A phenylalanine stands in a loop just past the end of a helix, at the site where a nanobody meets its target, a DUF2218 domain-containing protein from Alphaproteobacteria. Helices and loops around it offer a mixture of nonpolar and charged side chains.

Target sequence: MYSKSVNYKFTSFTSAKIAAGHCTEYLSRHVVKLEMTSLTITVSKESEVSISANFDDISNLKKFDGLVSSLVSELRDAFDFKENNKSSVCVFNYQKETTVDTVKLN

Starting nanobody: EVQLVESGGGLVQPGRSLTLSCAASGFTISTYVLGWYRQAPGKQRELVAAIWYGATVYADSVKGRFTISRDNAKNSIYLQMNSLRPEDTALYYCARENYRPSGGPTVWGQGTQVTVSS

Backbone model:
Amino acid sequence: MYSKSVNYKFTSFTSAKIAAGHCTEYLSRHVVKLEMTSLTITVSKESEVSISANFDDISNLKKFDGLVSSLVSELRDAFDFKENNKSSVCVFNYQKETTVDTVKLN
Amino acid sequence: EVQLVESGGGLVQPGRSLTLSCAASGFTISTYVLGWYRQAPGKQRELVAAIWYGATVYADSVKGRFTISRDNAKNSIYLQMNSLRPEDTALYYCARENYRPSGGPTVWGQGTQVTVSS
């Protein structure tokens, strides 16, 4: 299982919240098509948006990189942020039985 | 010239509704972050709501009562204000946000007064 982690550090909590909402709408509609085994998007009070997606097939991770590239281009039109990305091999994964959850952003 | 012009303010009783409008000219709103701010006497200007594409953000004090929306064809944004309270009394400003250092200053409208009083 392969993991893609993306972290965006925004200049304000407000811009991070807006960006996280857009990231959710943009990426969530590709979960089934790209066969993501998980997708997690979080926003912190430190104005960081973190995106973590897991894949069994590395070819789908590579397609996800294309989506992330397009998403970053849109974000750069409206926001200033620092980007940090990494791909990893999963060495341990535990997941409670879950459904798709969406939390309202402030 | 880039301009934002607010309208729809007025005097209303508590519990009533009001819709603010903001018409933009000199630029197309579709890709910009736009928002509503308010400033009560003696207080700092605060964010009420913002919109970018389909993503929205609200202040905790207005969540569930206010709704921001946009109409790209009319180059306008709106603030639907329901269940108004005396503490919502303020001068309401439309703003084009600038979250980029190179984008220049935030563009402000002149504001529209909302007064909630019995």
């Amino acid at each position: 299982m392969y993991s893609k982690s993306v972290n965006y550090k925004f200049t304000s909590f407000t811009s991070a919240k807006i960006a996280a909402g857009h990231c959710t709408e943009y990426l969530s509609r590709h979960v089934v098509k790209l066969e993501m085994t998980s997708l997690t998007i979080t926003v912190s009070k430190e104005s960081e948006v973190s995106i973590s997606a897991n894949f069994d097939d590395i070819s789908n991770l590579k397609k996800f990189d294309g989506l992330v590239s397009s998403l970053v281009s849109e974000l750069r039109d409206a926001f200033d942020f620092k980007e940090n990305n990494k791909s990893s091999v999963c060495v341990f994964n535990y997941q409670k039985e879950t459904t798709v959850d969406t939390v309202k952003l402030n | 010239e880039v301009q934002l012009v607010e309208s729809g303010g007025g005097l209303v009783q508590p519990g009533r509704s009001l819709t603010l409008s903001c018409a933009a000219s000199g630029f197309t709103i579709s890709t910009y972050v736009l928002g509503w701010y308010r400033q009560a006497p003696g207080k700092q200007r605060e964010l009420v709501a913002a919109i970018w594409y389909g993503a929205t953000v609200y202040a905790d004090s207005v969540k569930g009562r206010f709704t921001i929306s946009r109409d790209n064809a009319k180059n306008s944004i709106y603030l639907q204000m329901n269940s108004l309270r005396p503490e919502d009394t303020a001068l309401y400003y439309c703003a084009r946000e600038n979250y980029r250092p190179s984008g220049g200053p935030t563009v402000w409208g002149q504001g529209t007064q909302v007064t909630v009083s019995s």

That phenylalanine is target F79, with numbering running sequentially along each chain rather than by an antibody scheme. Every structure and every effect on binding here comes from a computer prediction, and none is measured. Each mutant is compared with the parent sequence, meaning the best design so far.

## Mutant 1: V57W and Y99S

Binder V57, in CDR2, rests on target K17 and I18. Binder Y99, in CDR3, touches target S15 and F79 and shares a backbone hydrogen bond with D80. What happens with V57W and Y99S?

Result: Predicted affinity falls sharply, and no reliable binding pose emerges. Losing the tyrosine ring may uncover F79, or tryptophan may crowd the helix.

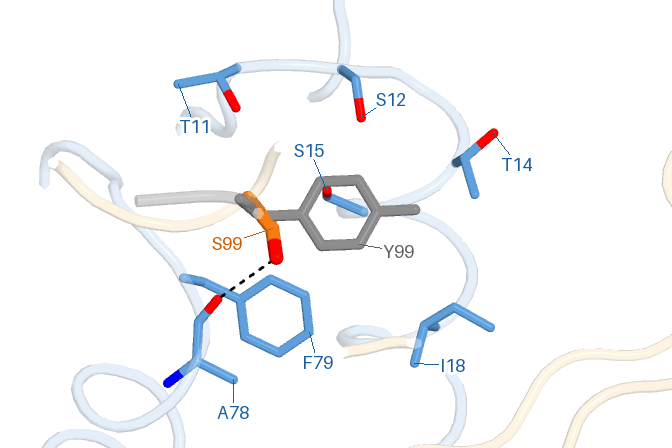
Y99S near target S15, I18 and F79, with the old side chain gray, the new one orange and target residues blue. These views use one predicted model apiece and draw its polar contacts as dashes; the description keeps to bonds found in a majority of the models.

## Mutant 2: A55L and P101Q

Binder A55, in CDR2, sits against target I18, G21 and H22, while P101 of CDR3 touches target D80. How do A55L and P101Q fare?

Result: Predicted affinity is far lower, and the nanobody cannot be placed with confidence. Alanine facing glycine allows a close approach that leucine plausibly blocks, though the glutamine may contribute.

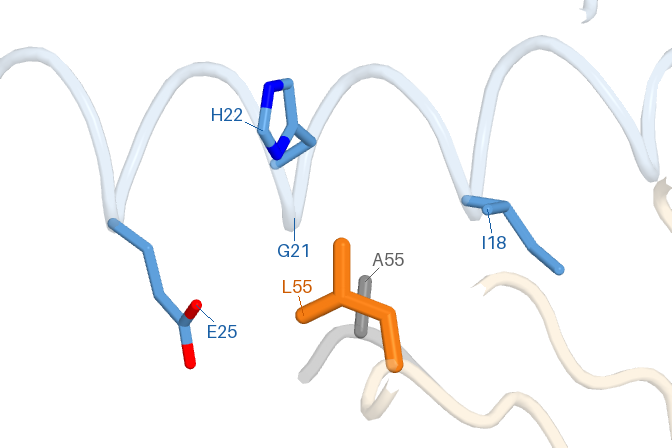
A55L beside target I18, G21, H22 and E25.

## Mutant 3: W52G and Y53K

In CDR2, W52 lies among target I18, H22, E74, L75, A78 and F79, and its neighbor Y53 leans on target H22. What follows from W52G and Y53K?

Result: Predicted affinity falls steeply, leaving no dependable pose. Glycine has no side chain, so it probably leaves the largely nonpolar space between the target helices empty.

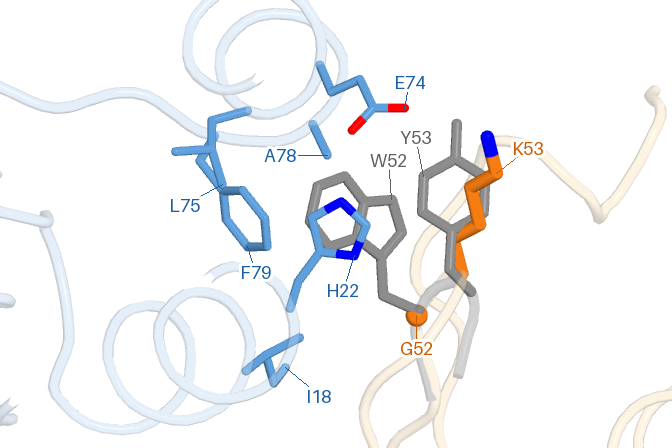
W52G and Y53K laid onto the earlier design's pose, with target I18, H22, L75 and F79.

## Mutant 4: W52F and S102D

W52F puts a smaller ring into that same space, and S102D changes a CDR3 residue with no steady target contact. Which way does the prediction move?

Result: Predicted affinity rises, and this mutant becomes the parent sequence. Binder F52 keeps the tryptophan's partners except target E74, D102 makes no steady contact, and framework L47 leaves target T14. Phenylalanine may fit more comfortably, but the mutations' effects cannot be separated.

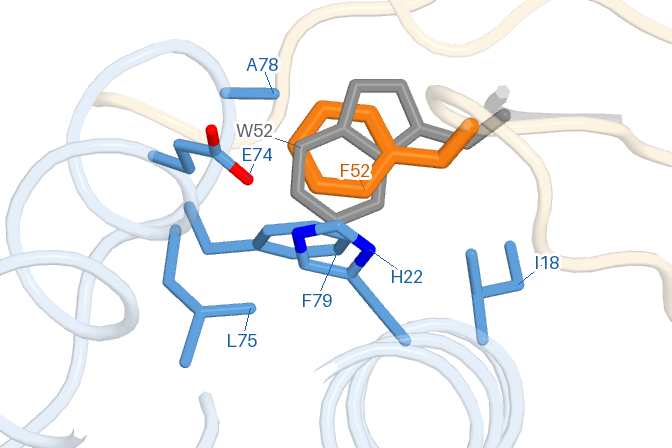
W52F among target I18, H22, E74, L75, A78 and F79.

## Mutant 5: V33Y and G54S

V33 of CDR1 touches target F79, and G54 of CDR2 grazes target E25. What do V33Y and G54S do?

Result: Predicted affinity is much lower. Binder Y33 reaches target I18 as well as F79, and binder S54 still grazes target E25, but binder Y99 loses target S15. The bulky new ring may displace CDR3.

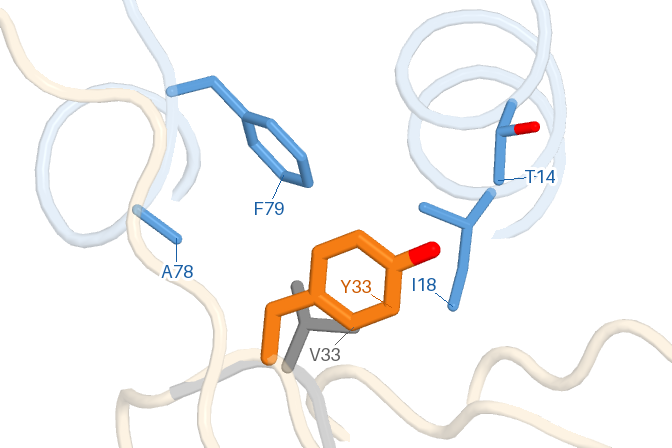
V33Y with target T14, I18, A78 and F79.

## Mutant 6: F52L and Y53R

Binder F52 contacts target I18, H22, L75, A78 and F79. Binder Y53 now lies against target H22 and E74 and hydrogen-bonds to D77. How do F52L and Y53R compare?

Result: A large fall in predicted affinity follows. Binder R53 forms salt bridges with target E74 and D77, but binder L52 loses target I18 and L75. The charge pairs apparently cannot make up for the lost aromatic packing.

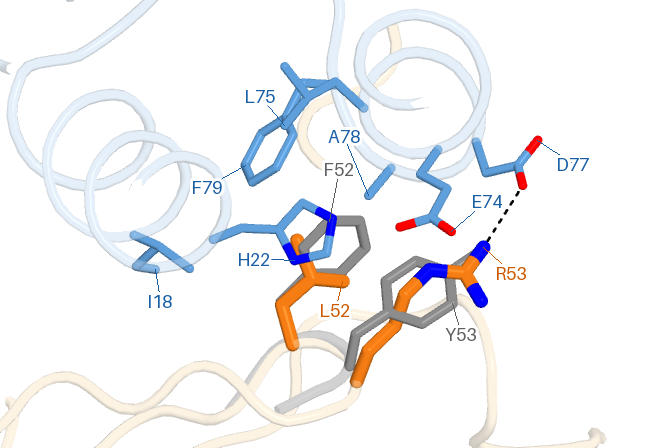
F52L and Y53R with target I18, H22, E74, L75 and D77.

## Mutant 7: V57L and Y99V

Binder V57 rests on target K17 and I18, while binder Y99 touches target S15 and F79, its backbone now bonded to that of A78. What about V57L and Y99V?

Result: Predicted affinity falls. Binder L57 keeps only target K17. Binder V99 holds target F79 and bonds to the D80 backbone, but misses S15, and binder R100 loses target F79. Thinner nonpolar packing is a likely cause.

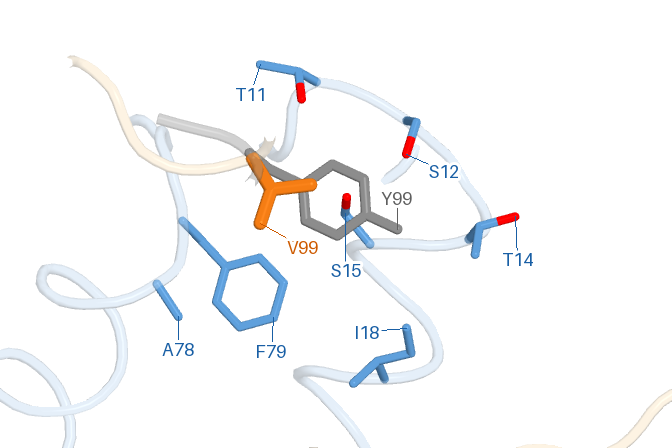
Y99V with target S15, I18, A78 and F79.

## Mutant 8: T31V and G54D

T31 of CDR1 touches target D77, and binder G54 brushes target E25. Where do T31V and G54D lead?

Result: Predicted affinity is essentially unchanged, and the parent sequence stays. Binder D54 meets target E25 and forms a salt bridge with target R29. Binder V31 only skims target D77 and A78, while binder V33 gains target I18. Attraction to the arginine may be offset by repulsion from the glutamate.

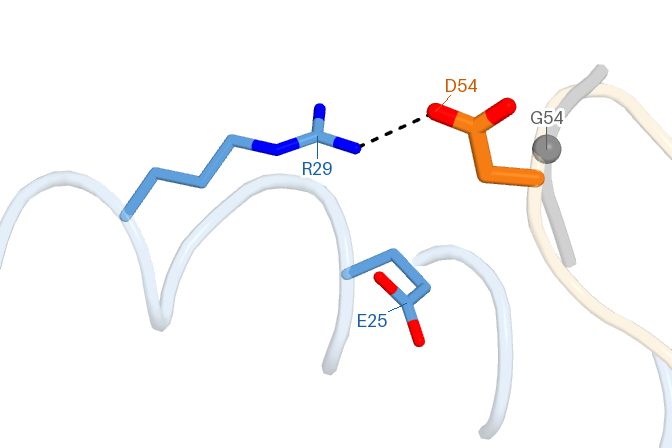
G54D with target E25 and R29.

## Mutant 9: L34F and P101S

L34 of CDR1 has no steady target contact, and binder P101 lies against target D80. What comes of L34F and P101S?

Result: Predicted affinity is higher, and both mutations join the parent sequence. Neither new residue touches the target steadily, so the contacts do not explain the gain. A change in internal packing or loop shape is possible.

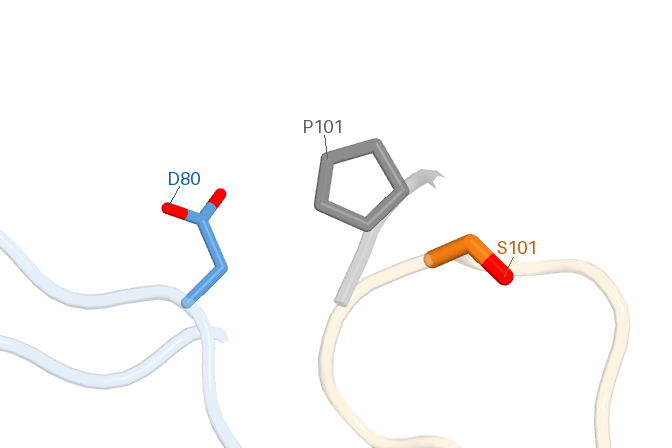
P101S with target D80.

## Mutant 10: T31W and F52I

Binder T31 now just brushes target D77 and A78, while binder F52 sits against target I18, H22, A78 and F79. What is the effect of T31W and F52I?

Result: Predicted affinity falls a long way, and the pose becomes uncertain. Branched isoleucine may be a poor substitute for a flat ring, and tryptophan could add crowding.

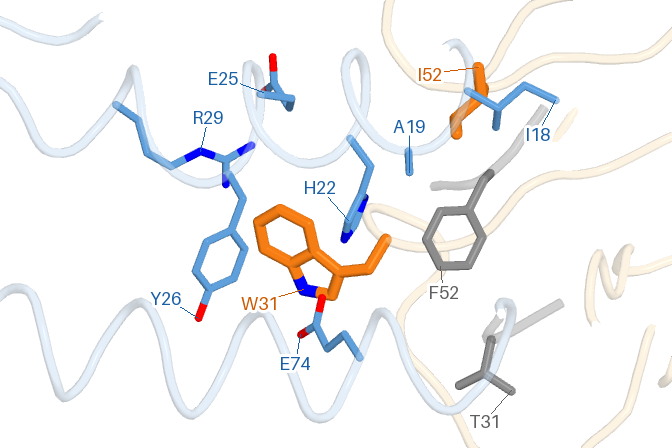
F52I and T31W with target I18, H22, E25 and E74.

## Mutant 11: Y53N and A55N

Binder Y53 leans on target H22 and E74, and binder A55 on target G21 and H22. How does the site respond to Y53N and A55N?

Result: Predicted affinity is far lower. Binder N55 hydrogen-bonds to target H22 and touches E25, but binder N53 hardly reaches the tyrosine's partners. The new bond probably does not repay the loss of the ring and the cost of stripping water from an amide.

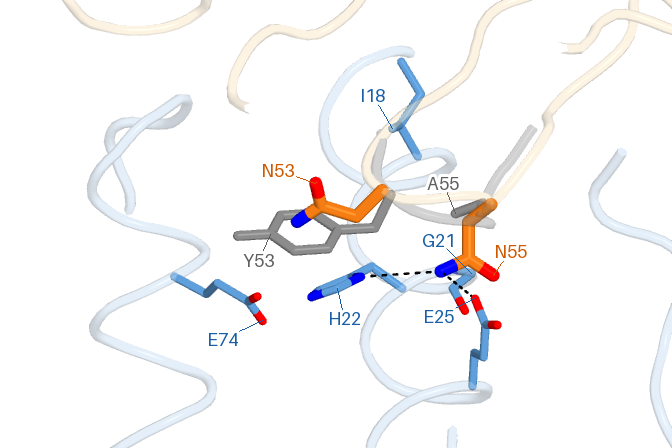
A55N and Y53N with target G21, H22, E25 and E74.

## Mutant 12: Y53L and R100K

Binder Y53 has those same partners, and R100 of CDR3 lies along target A78 and F79. What do Y53L and R100K bring?

Result: Predicted affinity is lower. Binder L53 retains target H22 and E74. Binder K100 touches target A78, F79 and D80 and hydrogen-bonds to the R76 backbone. These contacts offer no clear reason, though leucine may match the histidine less well than a ring does.

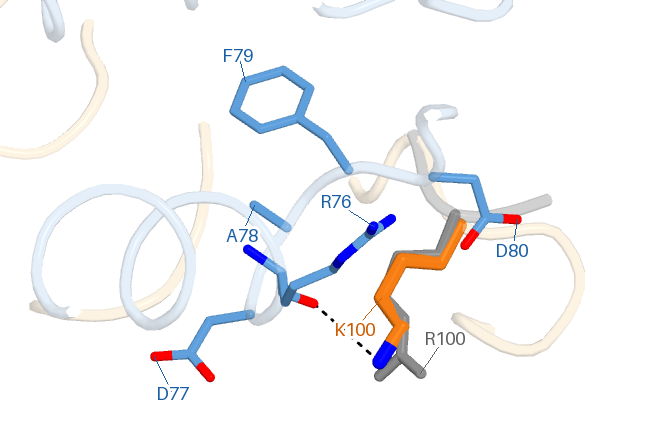
R100K with target R76, A78, F79 and D80.

## Mutant 13: Y58W and Y99I

Y58 of CDR2 grazes target N106. Binder Y99 covers target S15, I18 and F79, with backbone hydrogen bonds to A78 and D80. How do Y58W and Y99I turn out?

Result: Predicted affinity falls. Binder W58 has no steady contact, and I99 keeps only target F79, without the backbone bonds. Isoleucine seems too short to span the surface that tyrosine covers.

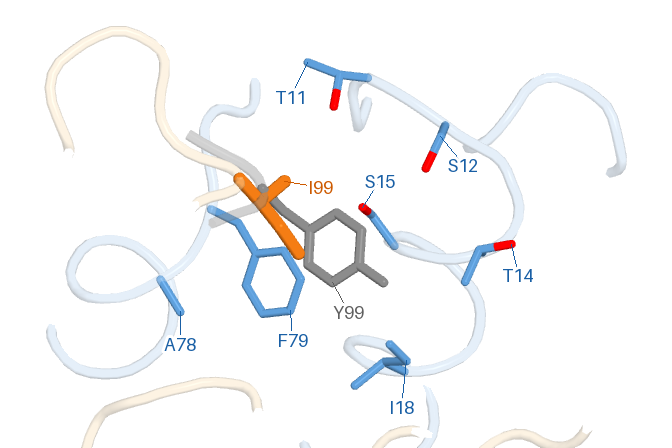
Y99I with target S15, I18, A78 and F79.

## Mutant 14: V33L and E97D

Binder V33 touches target F79, while E97 of CDR3 makes no steady contact. What happens when V33L adds a carbon and E97D removes one?

Result: Predicted affinity rises, giving a new parent sequence. Binder L33 reaches target I18, A78 and F79. Binder A55, N98 and Y99 gain target I18, A78 and T14, respectively. Binder F52 gives up target I18, R100 leaves target A78, and Y99 loses its backbone bond to target D80. Leucine plausibly fills the space without tyrosine's bulk, although E97D may share the credit.

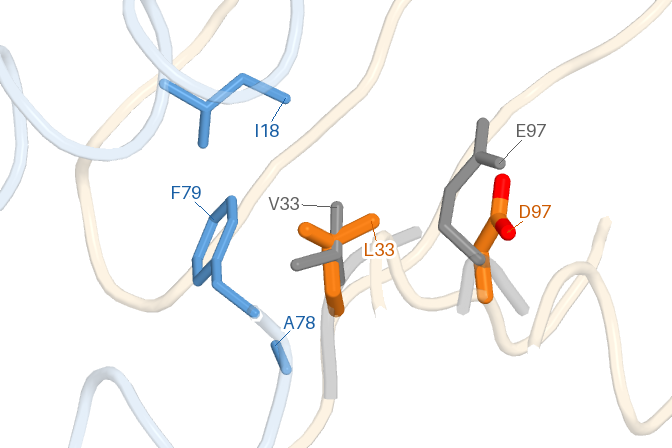
V33L and E97D with target I18, A78 and F79.

## Mutant 15: F52W and G54R

Binder F52 now contacts target H22, L75, A78 and F79, and the backbone of binder G54 hydrogen-bonds to target E25. What should we expect from F52W and G54R?

Result: Predicted affinity comes out lower. Binder W52 adds target I18 and E74, R54 forms a salt bridge with target E25, and R100 regains target A78. However, binder L33 and N98 lose that alanine, and Y53 loses target E74. The larger ring may push its neighbors aside.

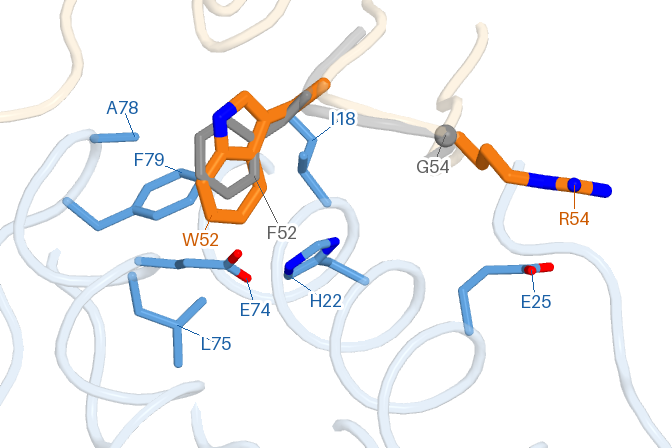
F52W and G54R with target I18, E25, E74 and A78.

## Mutant 16: A50W and F52N

A50 of CDR2 scarcely reaches target I18, and binder F52 lies among target H22, L75, A78 and F79. What if A50W adds a ring while F52N removes one?

Result: Predicted affinity falls sharply, with no trustworthy pose. Polar asparagine probably suits this nonpolar patch poorly, and the tryptophan may lack room.

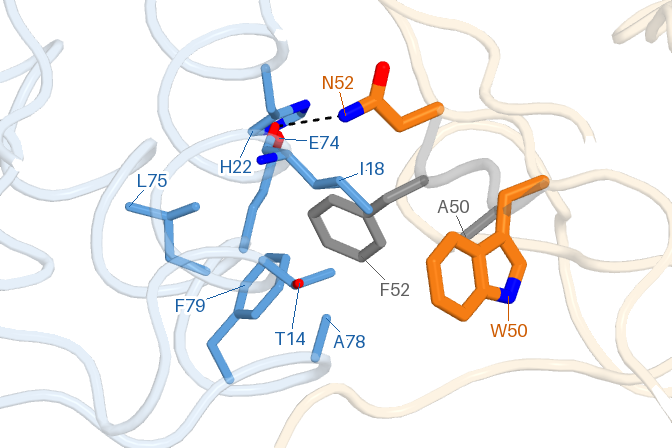
F52N and A50W with target I18, H22, L75 and F79.

## Mutant 17: F52R and Y53H

Binder F52 occupies the same patch, with Y53 alongside on target H22 and E74. How do F52R and Y53H perform?

Result: Predicted affinity is much lower, and no convincing complex is modelled. Burying arginine's charge among nonpolar side chains is likely costly, though the histidine's share is unknown.

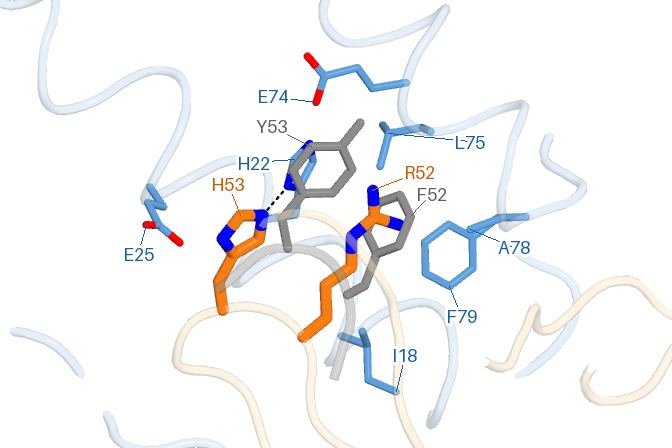
F52R and Y53H with target H22, E74, L75 and F79.

## What the target wants

The best design is mutant 14, which carries V33L, L34F, W52F, E97D, P101S and S102D. Its predicted affinity is far higher than that of the start, and its interface is modelled with confidence.

Final nanobody: EVQLVESGGGLVQPGRSLTLSCAASGFTISTYLFGWYRQAPGKQRELVAAIFYGATVYADSVKGRFTISRDNAKNSIYLQMNSLRPEDTALYYCARDNYRSDGGPTVWGQGTQVTVSS

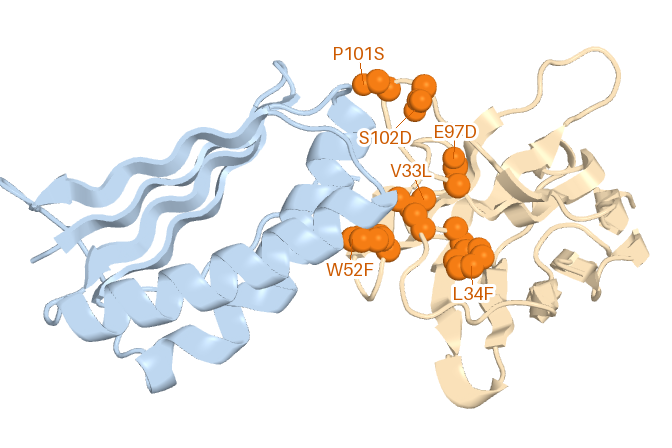
The whole final complex, with the target pale blue, the binder pale orange and side chains that differ from the start as orange spheres.

Because the mutations come in pairs, preferences at single positions are inferences. The predictions favor close nonpolar packing around target I18, H22, L75, A78 and F79, supplied by an aromatic ring at binder position 52, preferably phenylalanine, and a medium-sized leucine at 33. They favor tyrosine at binder position 53, against target H22 and E74, and at 99, stretching from target T14 and S15 to F79. Along the target helix from K17 to E25, they favor keeping the binder's compact G54, A55 and V57.

The predictions argue against removing the rings at binder positions 52, 53 and 99, placing tyrosine at 33, or enlarging 55 and 57. No mutant that adds a salt bridge raises predicted affinity, so the fit of the nonpolar center appears to come first.